User: What chemical problem does this site on molybdenum cofactor biosynthesis protein MoaE, from a Nitrososphaerales archaeon, pose for a nanobody?

Target: MIESGIYDKGRIKIASVISDLLSNLPKDAGALMLFIGVVREVGKGDKKVRKLEIESYDEHANSAIKKISDEIRNKYELSLARIYHFKGSFNVGEPLVLVIVVGKSRKQAYPALQEAIERYKKEPAMWKKEVYIDGSWAWIGD

Starting nanobody: EVQLVESGGGLVQAGGSLRLSCVASGIIVEESVLAWYRQPPGNERDWVATIVRRKTFYADSVKGRFTVSRDNAKNTLYLQMNSLEPEDTATYYCWDNGRKIWGQGTLVTVSS

Co-folded model of the target and the binder:
Amino acid sequence: MIESGIYDKGRIKIASVISDLLSNLPKDAGALMLFIGVVREVGKGDKKVRKLEIESYDEHANSAIKKISDEIRNKYELSLARIYHFKGSFNVGEPLVLVIVVGKSRKQAYPALQEAIERYKKEPAMWKKEVYIDGSWAWIGD
Amino acid sequence: EVQLVESGGGLVQAGGSLRLSCVASGIIVEESVLAWYRQPPGNERDWVATIVRRKTFYADSVKGRFTVSRDNAKNTLYLQMNSLEPEDTATYYCWDNGRKIWGQGTLVTVSS
């Protein structure tokens, strides 16, 4: 299974990751939860988004993402925790991130997924630029 | 023409503090992705910190000791370095990520 980290757009096939996961799910797993973040059509200030650009300092971002997934797996006693964040240029509707948590039940998986999402948005060295249809742009930090 | 000019380097004892400045011209600091890098003697440049809007990111080796900030009115990027260690000895560079432009660097030497 591919390690957590930051990857160029297109390097990770989300459907293949999910298929592999379901084929190799631990016997004691009772909950698999996924979060996929996507580019929305309406951005900051209700402006129409043409594209989203994501850059990172790859070595730091990879290390931070791996650390987050390892810490969450241990804290919530999960069978698996993975975070795949993508970088590059994205059109509306394209996926930016895949978070996977697998636990014995939803009691572990829900809070684990919530913490994973909160932390991957803050801790890795990456940043997002929304480019709008009118030609303007803004760095976004949410 | 874009220019980044660093200053504030010097000799300091371990445990001391310094504030580095990077005065920018030809760009608007508030709208830019700006970073500090450092090059220890005989080594490659290492990332130190980045500021984008209100977000800051730090290398693990400096987190909690260094603070990146900016003054939009002076169009200047800062690096406040506290609890300095001999391992922080390096030439420190300002970097504009969008335009791929380096400053000239400012030397920081931390003595034991």

Reply: The binder must cover exposed aromatic rings while accommodating the charges around them. The target presents Tyr57, Trp127, Trp137 and Trp139, alongside acidic Glu55 and Asp142 and several lysines. Every structure and binding effect here is computed rather than measured. Numbering is sequential along each chain, with no antibody scheme. Each step is compared with the template, the best design so far.

User: Binder Thr50 in CDR2 rests on target Trp127, and Asn97 in CDR3 hydrogen-bonds to target Glu55. Are Thr50 to Ile and Asn97 to Thr worth making?

Reply: Probably, yes. A large gain in binding is predicted, and both enter the template. Ile50 spans target Tyr57 and Trp127, Thr97 lies against target Trp127 and Trp139, and binder Tyr37 gains a hydrogen bond to target Tyr57. Better coverage of the rings probably helps, though neither substitution can be credited alone.

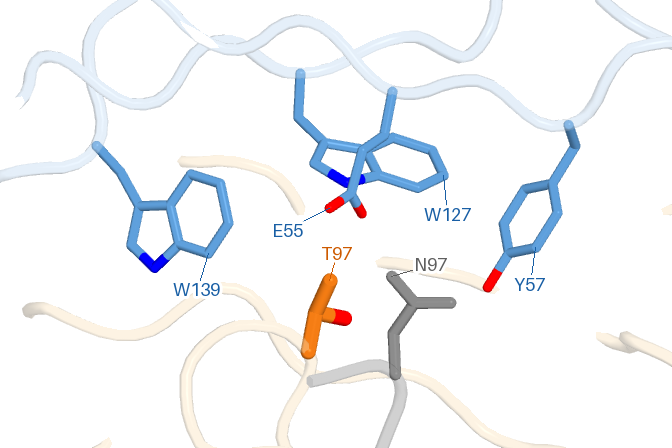
Asn97 to Thr near target Glu55, Tyr57, Trp127 and Trp139, with the old side chain gray, the new one orange and target residues blue. Dashes in these pictures mark polar contacts in a single prediction; the description keeps to bonds found in a majority of the models.

User: Binder Glu31 in CDR1 grazes target Trp139, and Gly98 in CDR3 brushes target Lys129, Trp137 and Trp139. How does Glu31 to Gly with Gly98 to Thr bind?

Reply: Far more weakly than the template, by prediction. Gly31 makes a backbone hydrogen bond to target Trp139, but Thr98 finds no stable partner, and binder Tyr37 and Ile50 leave target Tyr57. Either substitution could be shifting the binder.

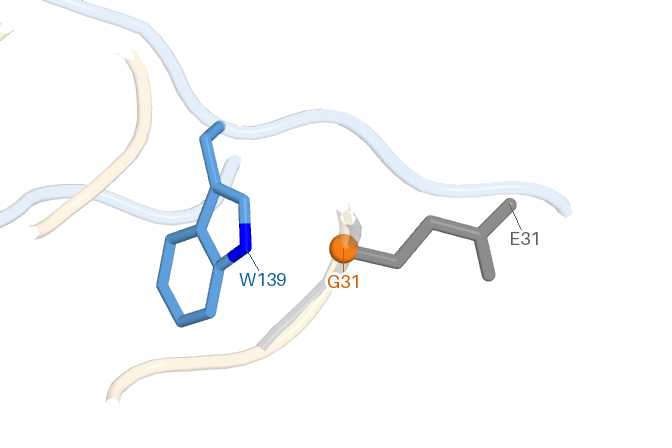
Glu31 to Gly near target Trp139, with the old binder laid onto the new pose.

User: Binder Ala35 in CDR1 just reaches target Tyr57. Does Ala35 to Val bind less or more avidly?

Reply: Less avidly, in the model. Val35 makes no lasting contact, binder Tyr37 loses target Tyr57, and Ile50 loses target Trp127. The branched side chain may crowd its neighbours.

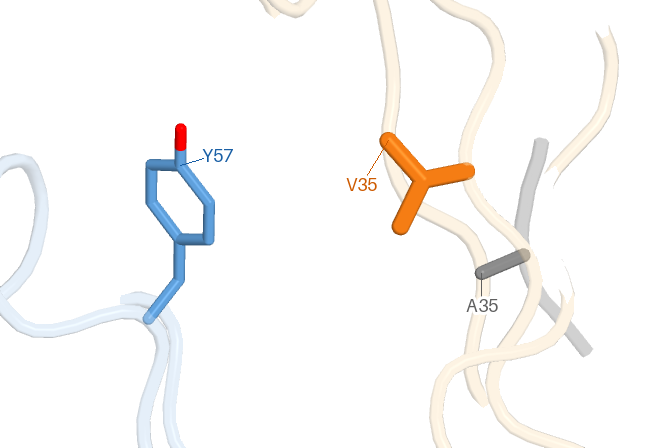
Ala35 to Val near target Tyr57.

User: Binder Ser32 in CDR1 skims target Trp139. Before I order Ser32 to Pro, does it hurt binding?

Reply: Yes, predicted binding suffers badly. Pro32 skims the same ring, and binder Arg53 loses target Ile140. So small a change hardly explains the drop, but proline may constrain the loop unfavourably.

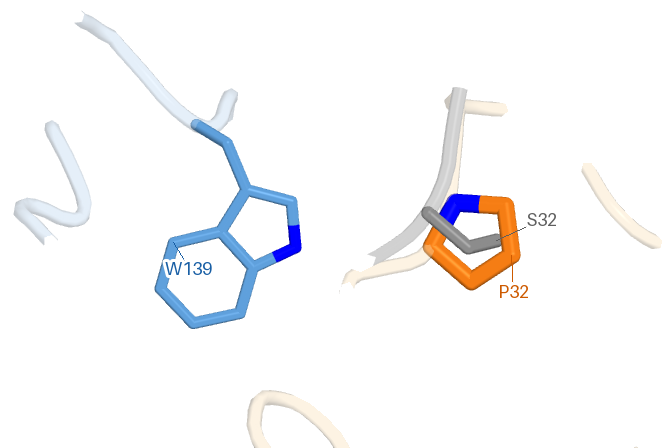
Ser32 to Pro near target Trp139.

User: Binder Lys55 in CDR2 hydrogen-bonds to the target's Lys121 backbone and leans on its Lys122. Binder Lys100 in CDR3 forms a salt bridge with target Glu55. With Lys55 to Phe and Lys100 to Tyr, do we lose affinity?

Reply: Yes, predicted affinity falls steeply, and no reliable binding arrangement emerges. Removing both positive charges plausibly costs their polar links, but their shares cannot be separated.

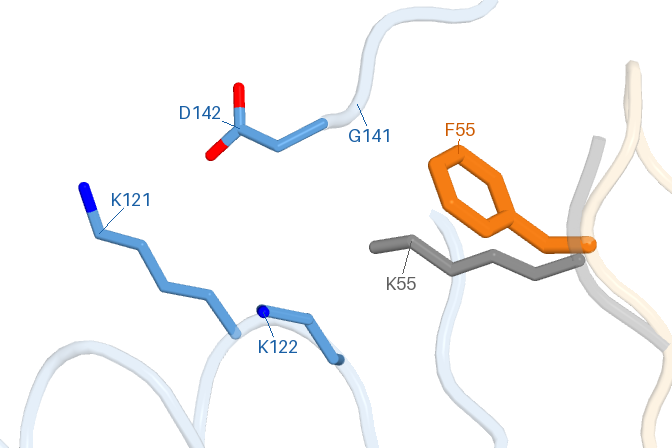
Lys55 to Phe near target Lys121, Lys122, Gly141 and Asp142, with the variant laid onto the earlier pose.

User: Back at binder Ser32, on the edge of target Trp139, is Ser32 to Asn worth it?

Reply: Not for binding; little change is expected, so the template stays. Asn32 brushes target Trp137 and Trp139, apparently too lightly to matter.

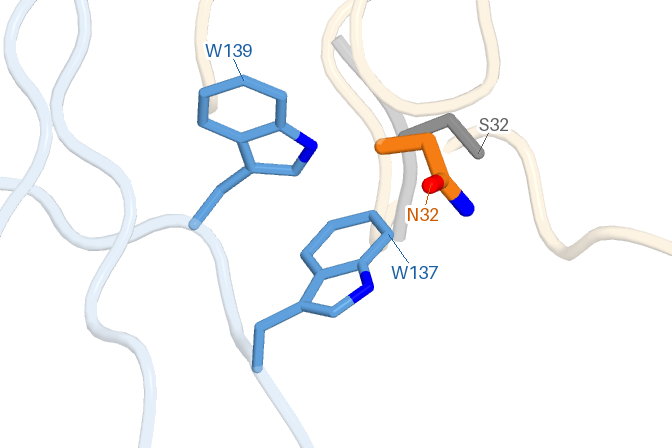
Ser32 to Asn near target Trp137 and Trp139.

User: Binder Tyr58 in CDR2 now only grazes target His60. Describe how Tyr58 to Arg binds.

Reply: About as the template does, by prediction. Arg58 grazes the same histidine, which suggests a peripheral position. The template keeps tyrosine.

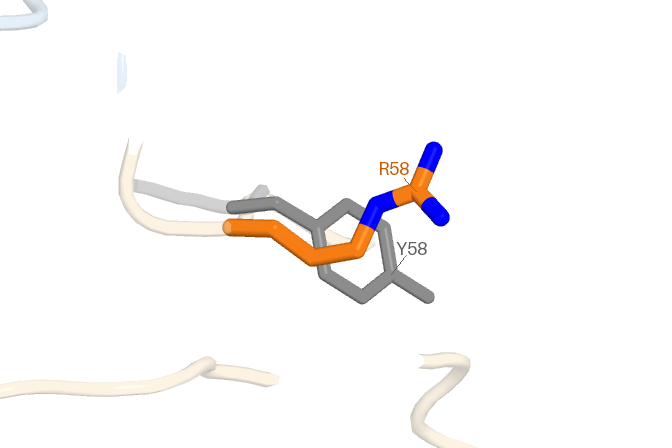
Tyr58 to Arg, with no target residue close enough to draw.

User: Binder Phe57 in CDR2 lies across target Glu123, Pro124 and Ala125. Is Phe57 to Trp a less or more avid binder?

Reply: Less avid, according to the prediction. Trp57 keeps target Pro124 and Ala125 and hydrogen-bonds to the target backbone from Lys122 to Pro124, but binder Lys100 loses its salt bridge to target Glu55. Fitting the larger ring may cost contact elsewhere.

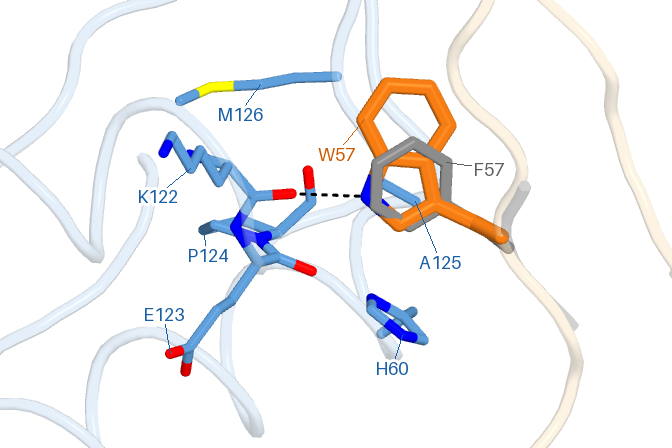
Phe57 to Trp near target His60 and the stretch from Lys122 to Met126.

User: Binder Lys55 still meets the target's Lys121 backbone and Lys122. Would ordering Lys55 to Arg hurt binding?

Reply: No, it is predicted to help, and it joins the template. Arg55 rests on target Lys122, hydrogen-bonds to its backbone and forms a salt bridge with target Asp142. Binder Gly98 also gains a backbone hydrogen bond to target Lys129. Arginine's broad, charged tip probably bridges partners that lysine cannot reach together.

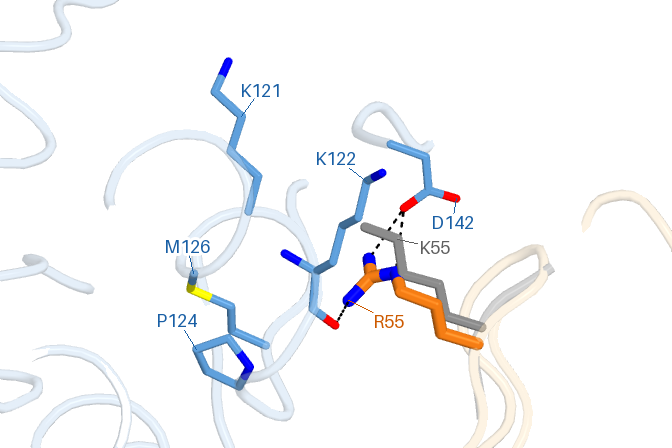
Lys55 to Arg near target Lys121, Lys122, Pro124, Met126 and Asp142.

User: Binder Phe57 now covers target His60 as well as Glu123, Pro124 and Ala125. Do we lose affinity with Phe57 to Glu?

Reply: Yes, a great deal is predicted to go, and the model cannot place the binder with confidence. Glutamate probably forfeits the ring's nonpolar contact while bringing a negative charge near target Glu123.

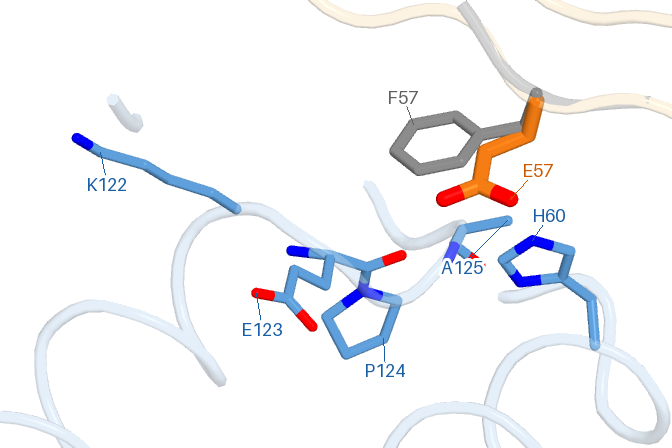
Phe57 to Glu near target His60 and Lys122 to Ala125, with the variant laid onto the earlier pose.

User: Binder Gly98 has that backbone hydrogen bond to target Lys129. Is Gly98 to Arg worthwhile?

Reply: Probably not; binding is predicted to fall sharply. Arg98 forms salt bridges with target Glu53 and Glu55, but sits near the positive target Lys129, and binder Tyr37 loses target Tyr57. Together with the earlier threonine variant, this suggests that a side chain here disturbs the fit.

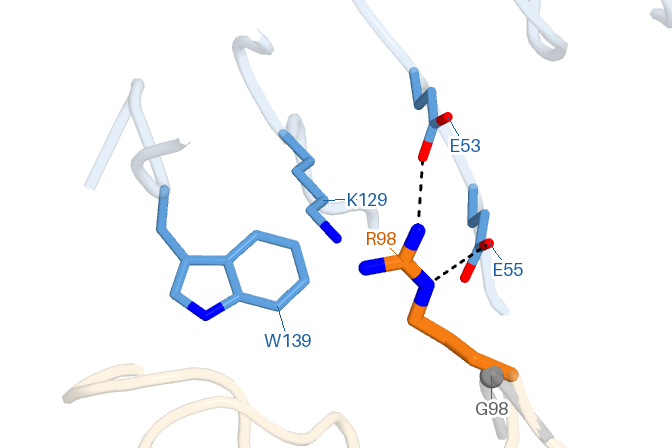
Gly98 to Arg near target Glu53, Glu55, Lys129 and Trp139, with the old binder laid onto the new pose.

User: Binder Val52 in CDR2 sits against target Trp127. How does Val52 to Phe compare?

Reply: Its modelled binding is much weaker. Phe52 contacts target Trp139 and Ile140 instead, and binder Phe57 loses target Glu123. The ring seems too large for valine's place.

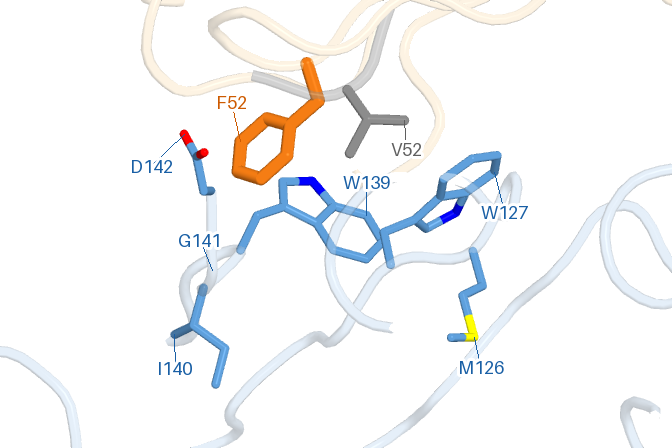
Val52 to Phe near target Met126, Trp127 and Trp139 to Asp142.

User: Binder Thr97 touches target Trp127 and Trp139, and Gly98 bonds to target Lys129. Does Thr97 to Val with Gly98 to Asn bind less or more avidly?

Reply: Far less avidly, by prediction. Val97 keeps only target Trp127, Asn98 makes glancing contacts without the Lys129 bond, and binder Tyr37 loses its hydrogen bond to target Tyr57. Losing glycine may again be responsible, but valine could contribute.

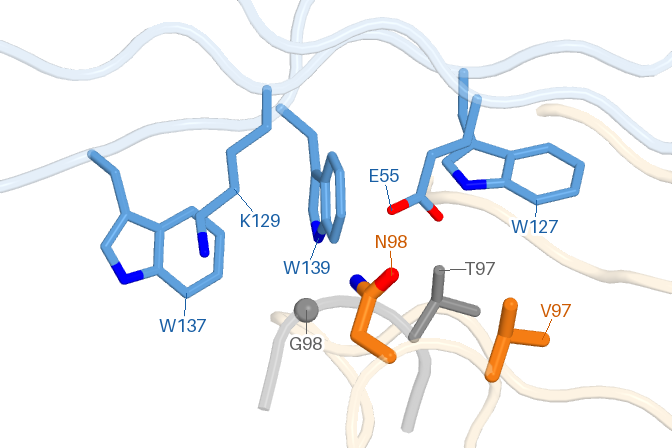
Thr97 to Val and Gly98 to Asn near target Glu55, Trp127, Lys129, Trp137 and Trp139.

User: With binder Thr97 on those same tryptophans, does Thr97 to Leu alone hurt binding?

Reply: Yes, binding is expected to suffer. Leu97 touches both rings, but binder Gly98 and Lys100 lose their links to target Lys129 and Glu55. The extra bulk may displace CDR3.

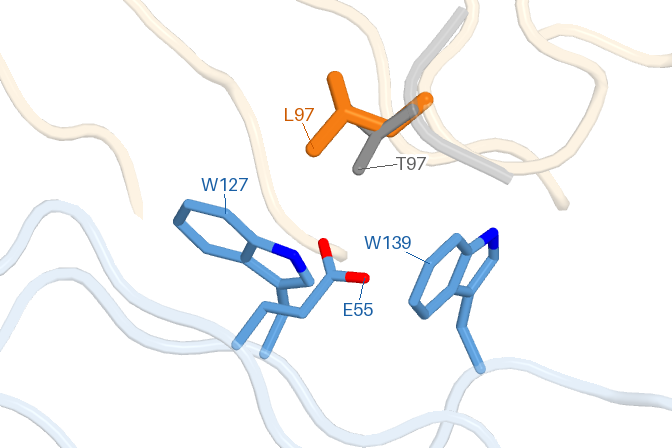
Thr97 to Leu near target Glu55, Trp127 and Trp139.

User: Binder Val33 in CDR1 also rests on target Trp127 and Trp139. If we change Val33 to Met, do we lose affinity?

Reply: Yes, computed affinity drops heavily. Met33 reaches target Tyr57 and Ala125 too, but binder Val52 loses target Trp127, and Arg53 loses its hydrogen bond to the target's Trp139 backbone. The longer chain probably intrudes on neighbouring contacts.

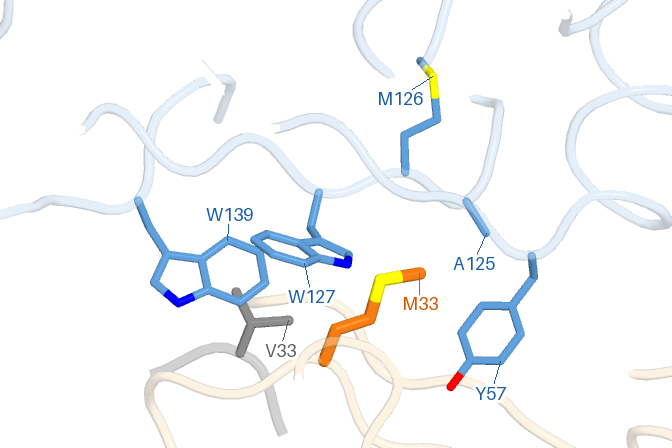
Val33 to Met near target Tyr57, Ala125, Met126, Trp127 and Trp139.

User: Binder Glu31 has only fleeting contact with target Trp139. Is Glu31 to Tyr worth it?

Reply: Probably not; weaker binding is predicted. Tyr31 is just as marginal, while binder Val33 loses target Trp127, and Arg53 and Gly98 lose hydrogen bonds to the target. The effect looks indirect, and its cause is unclear.

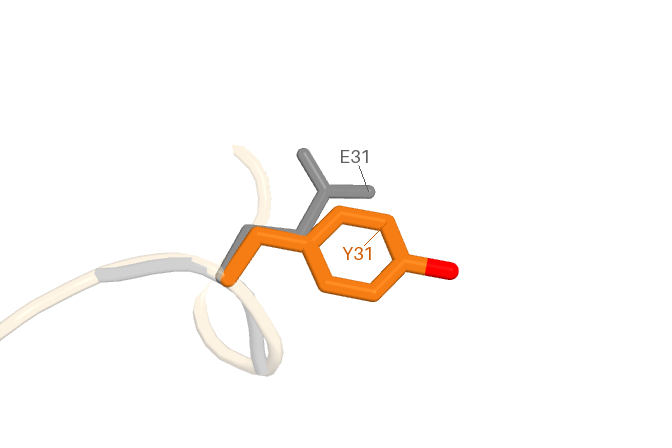
Glu31 to Tyr, with no target residue close enough to draw.

User: Binder Ser32 still skims target Trp139. Describe how Ser32 to Gln binds.

Reply: More tightly than the template, by prediction, so it is kept. Gln32 only brushes target Trp137 and Trp139, while binder Arg53 trades its hydrogen bond to the target's Trp139 backbone for packing against Trp139 and Ile140. Asparagine brushed the same rings without benefit, so direct contact does not explain the gain.

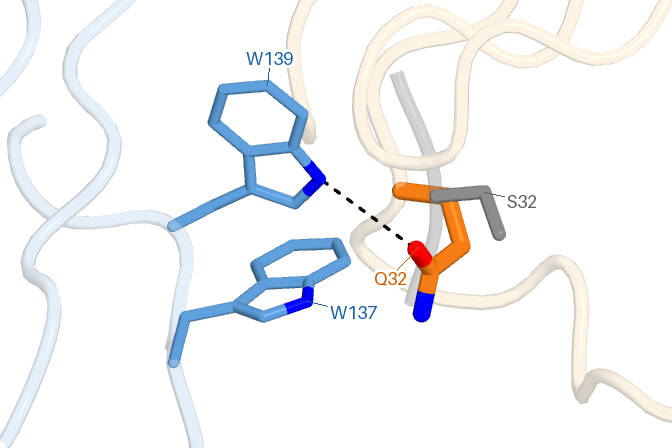
Ser32 to Gln near target Trp137 and Trp139.

User: Which design is best overall?

Reply: The one carrying Ser32 to Gln, Thr50 to Ile, Lys55 to Arg and Asn97 to Thr. It is predicted to bind far better than the start, with a confidently modelled interface.

Final nanobody: EVQLVESGGGLVQAGGSLRLSCVASGIIVEEQVLAWYRQPPGNERDWVAIIVRRRTFYADSVKGRFTVSRDNAKNTLYLQMNSLEPEDTATYYCWDTGRKIWGQGTLVTVSS

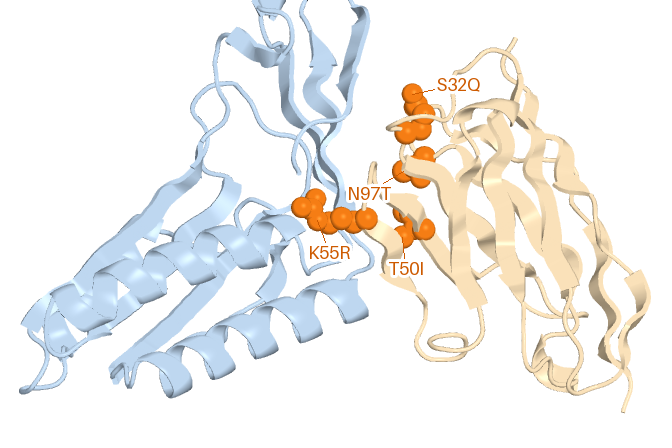
The whole final complex, with the target pale blue, the binder pale orange and side chains that differ from the start as orange spheres.

User: What does this target want from a binder?

Reply: The predictions favor compact side chains over the target's Trp127 and Trp139, supplied by binder Val33, Ile50, Val52 and Thr97. Binder Tyr37, Trp47 and Ile50 gather around target Tyr57, and several weaker variants lose the Tyr37 hydrogen bond there. On the target's Glu123 to Ala125 loop, phenylalanine at binder position 57 does better than tryptophan or glutamate.

Around that core, they favor binder Arg55 beside target Lys122 and Asp142, Lys100 paired with target Glu55, and Gly98 with its backbone free to meet target Lys129. Glutamine is preferred at binder position 32, for uncertain reasons.

They argue against extra bulk at binder positions 33, 35, 52 and 97, proline at 32, tyrosine at 31, and replacing Gly98. On this surface, a new hydrogen bond or salt bridge can still come with weaker predicted binding when the surrounding contacts give way.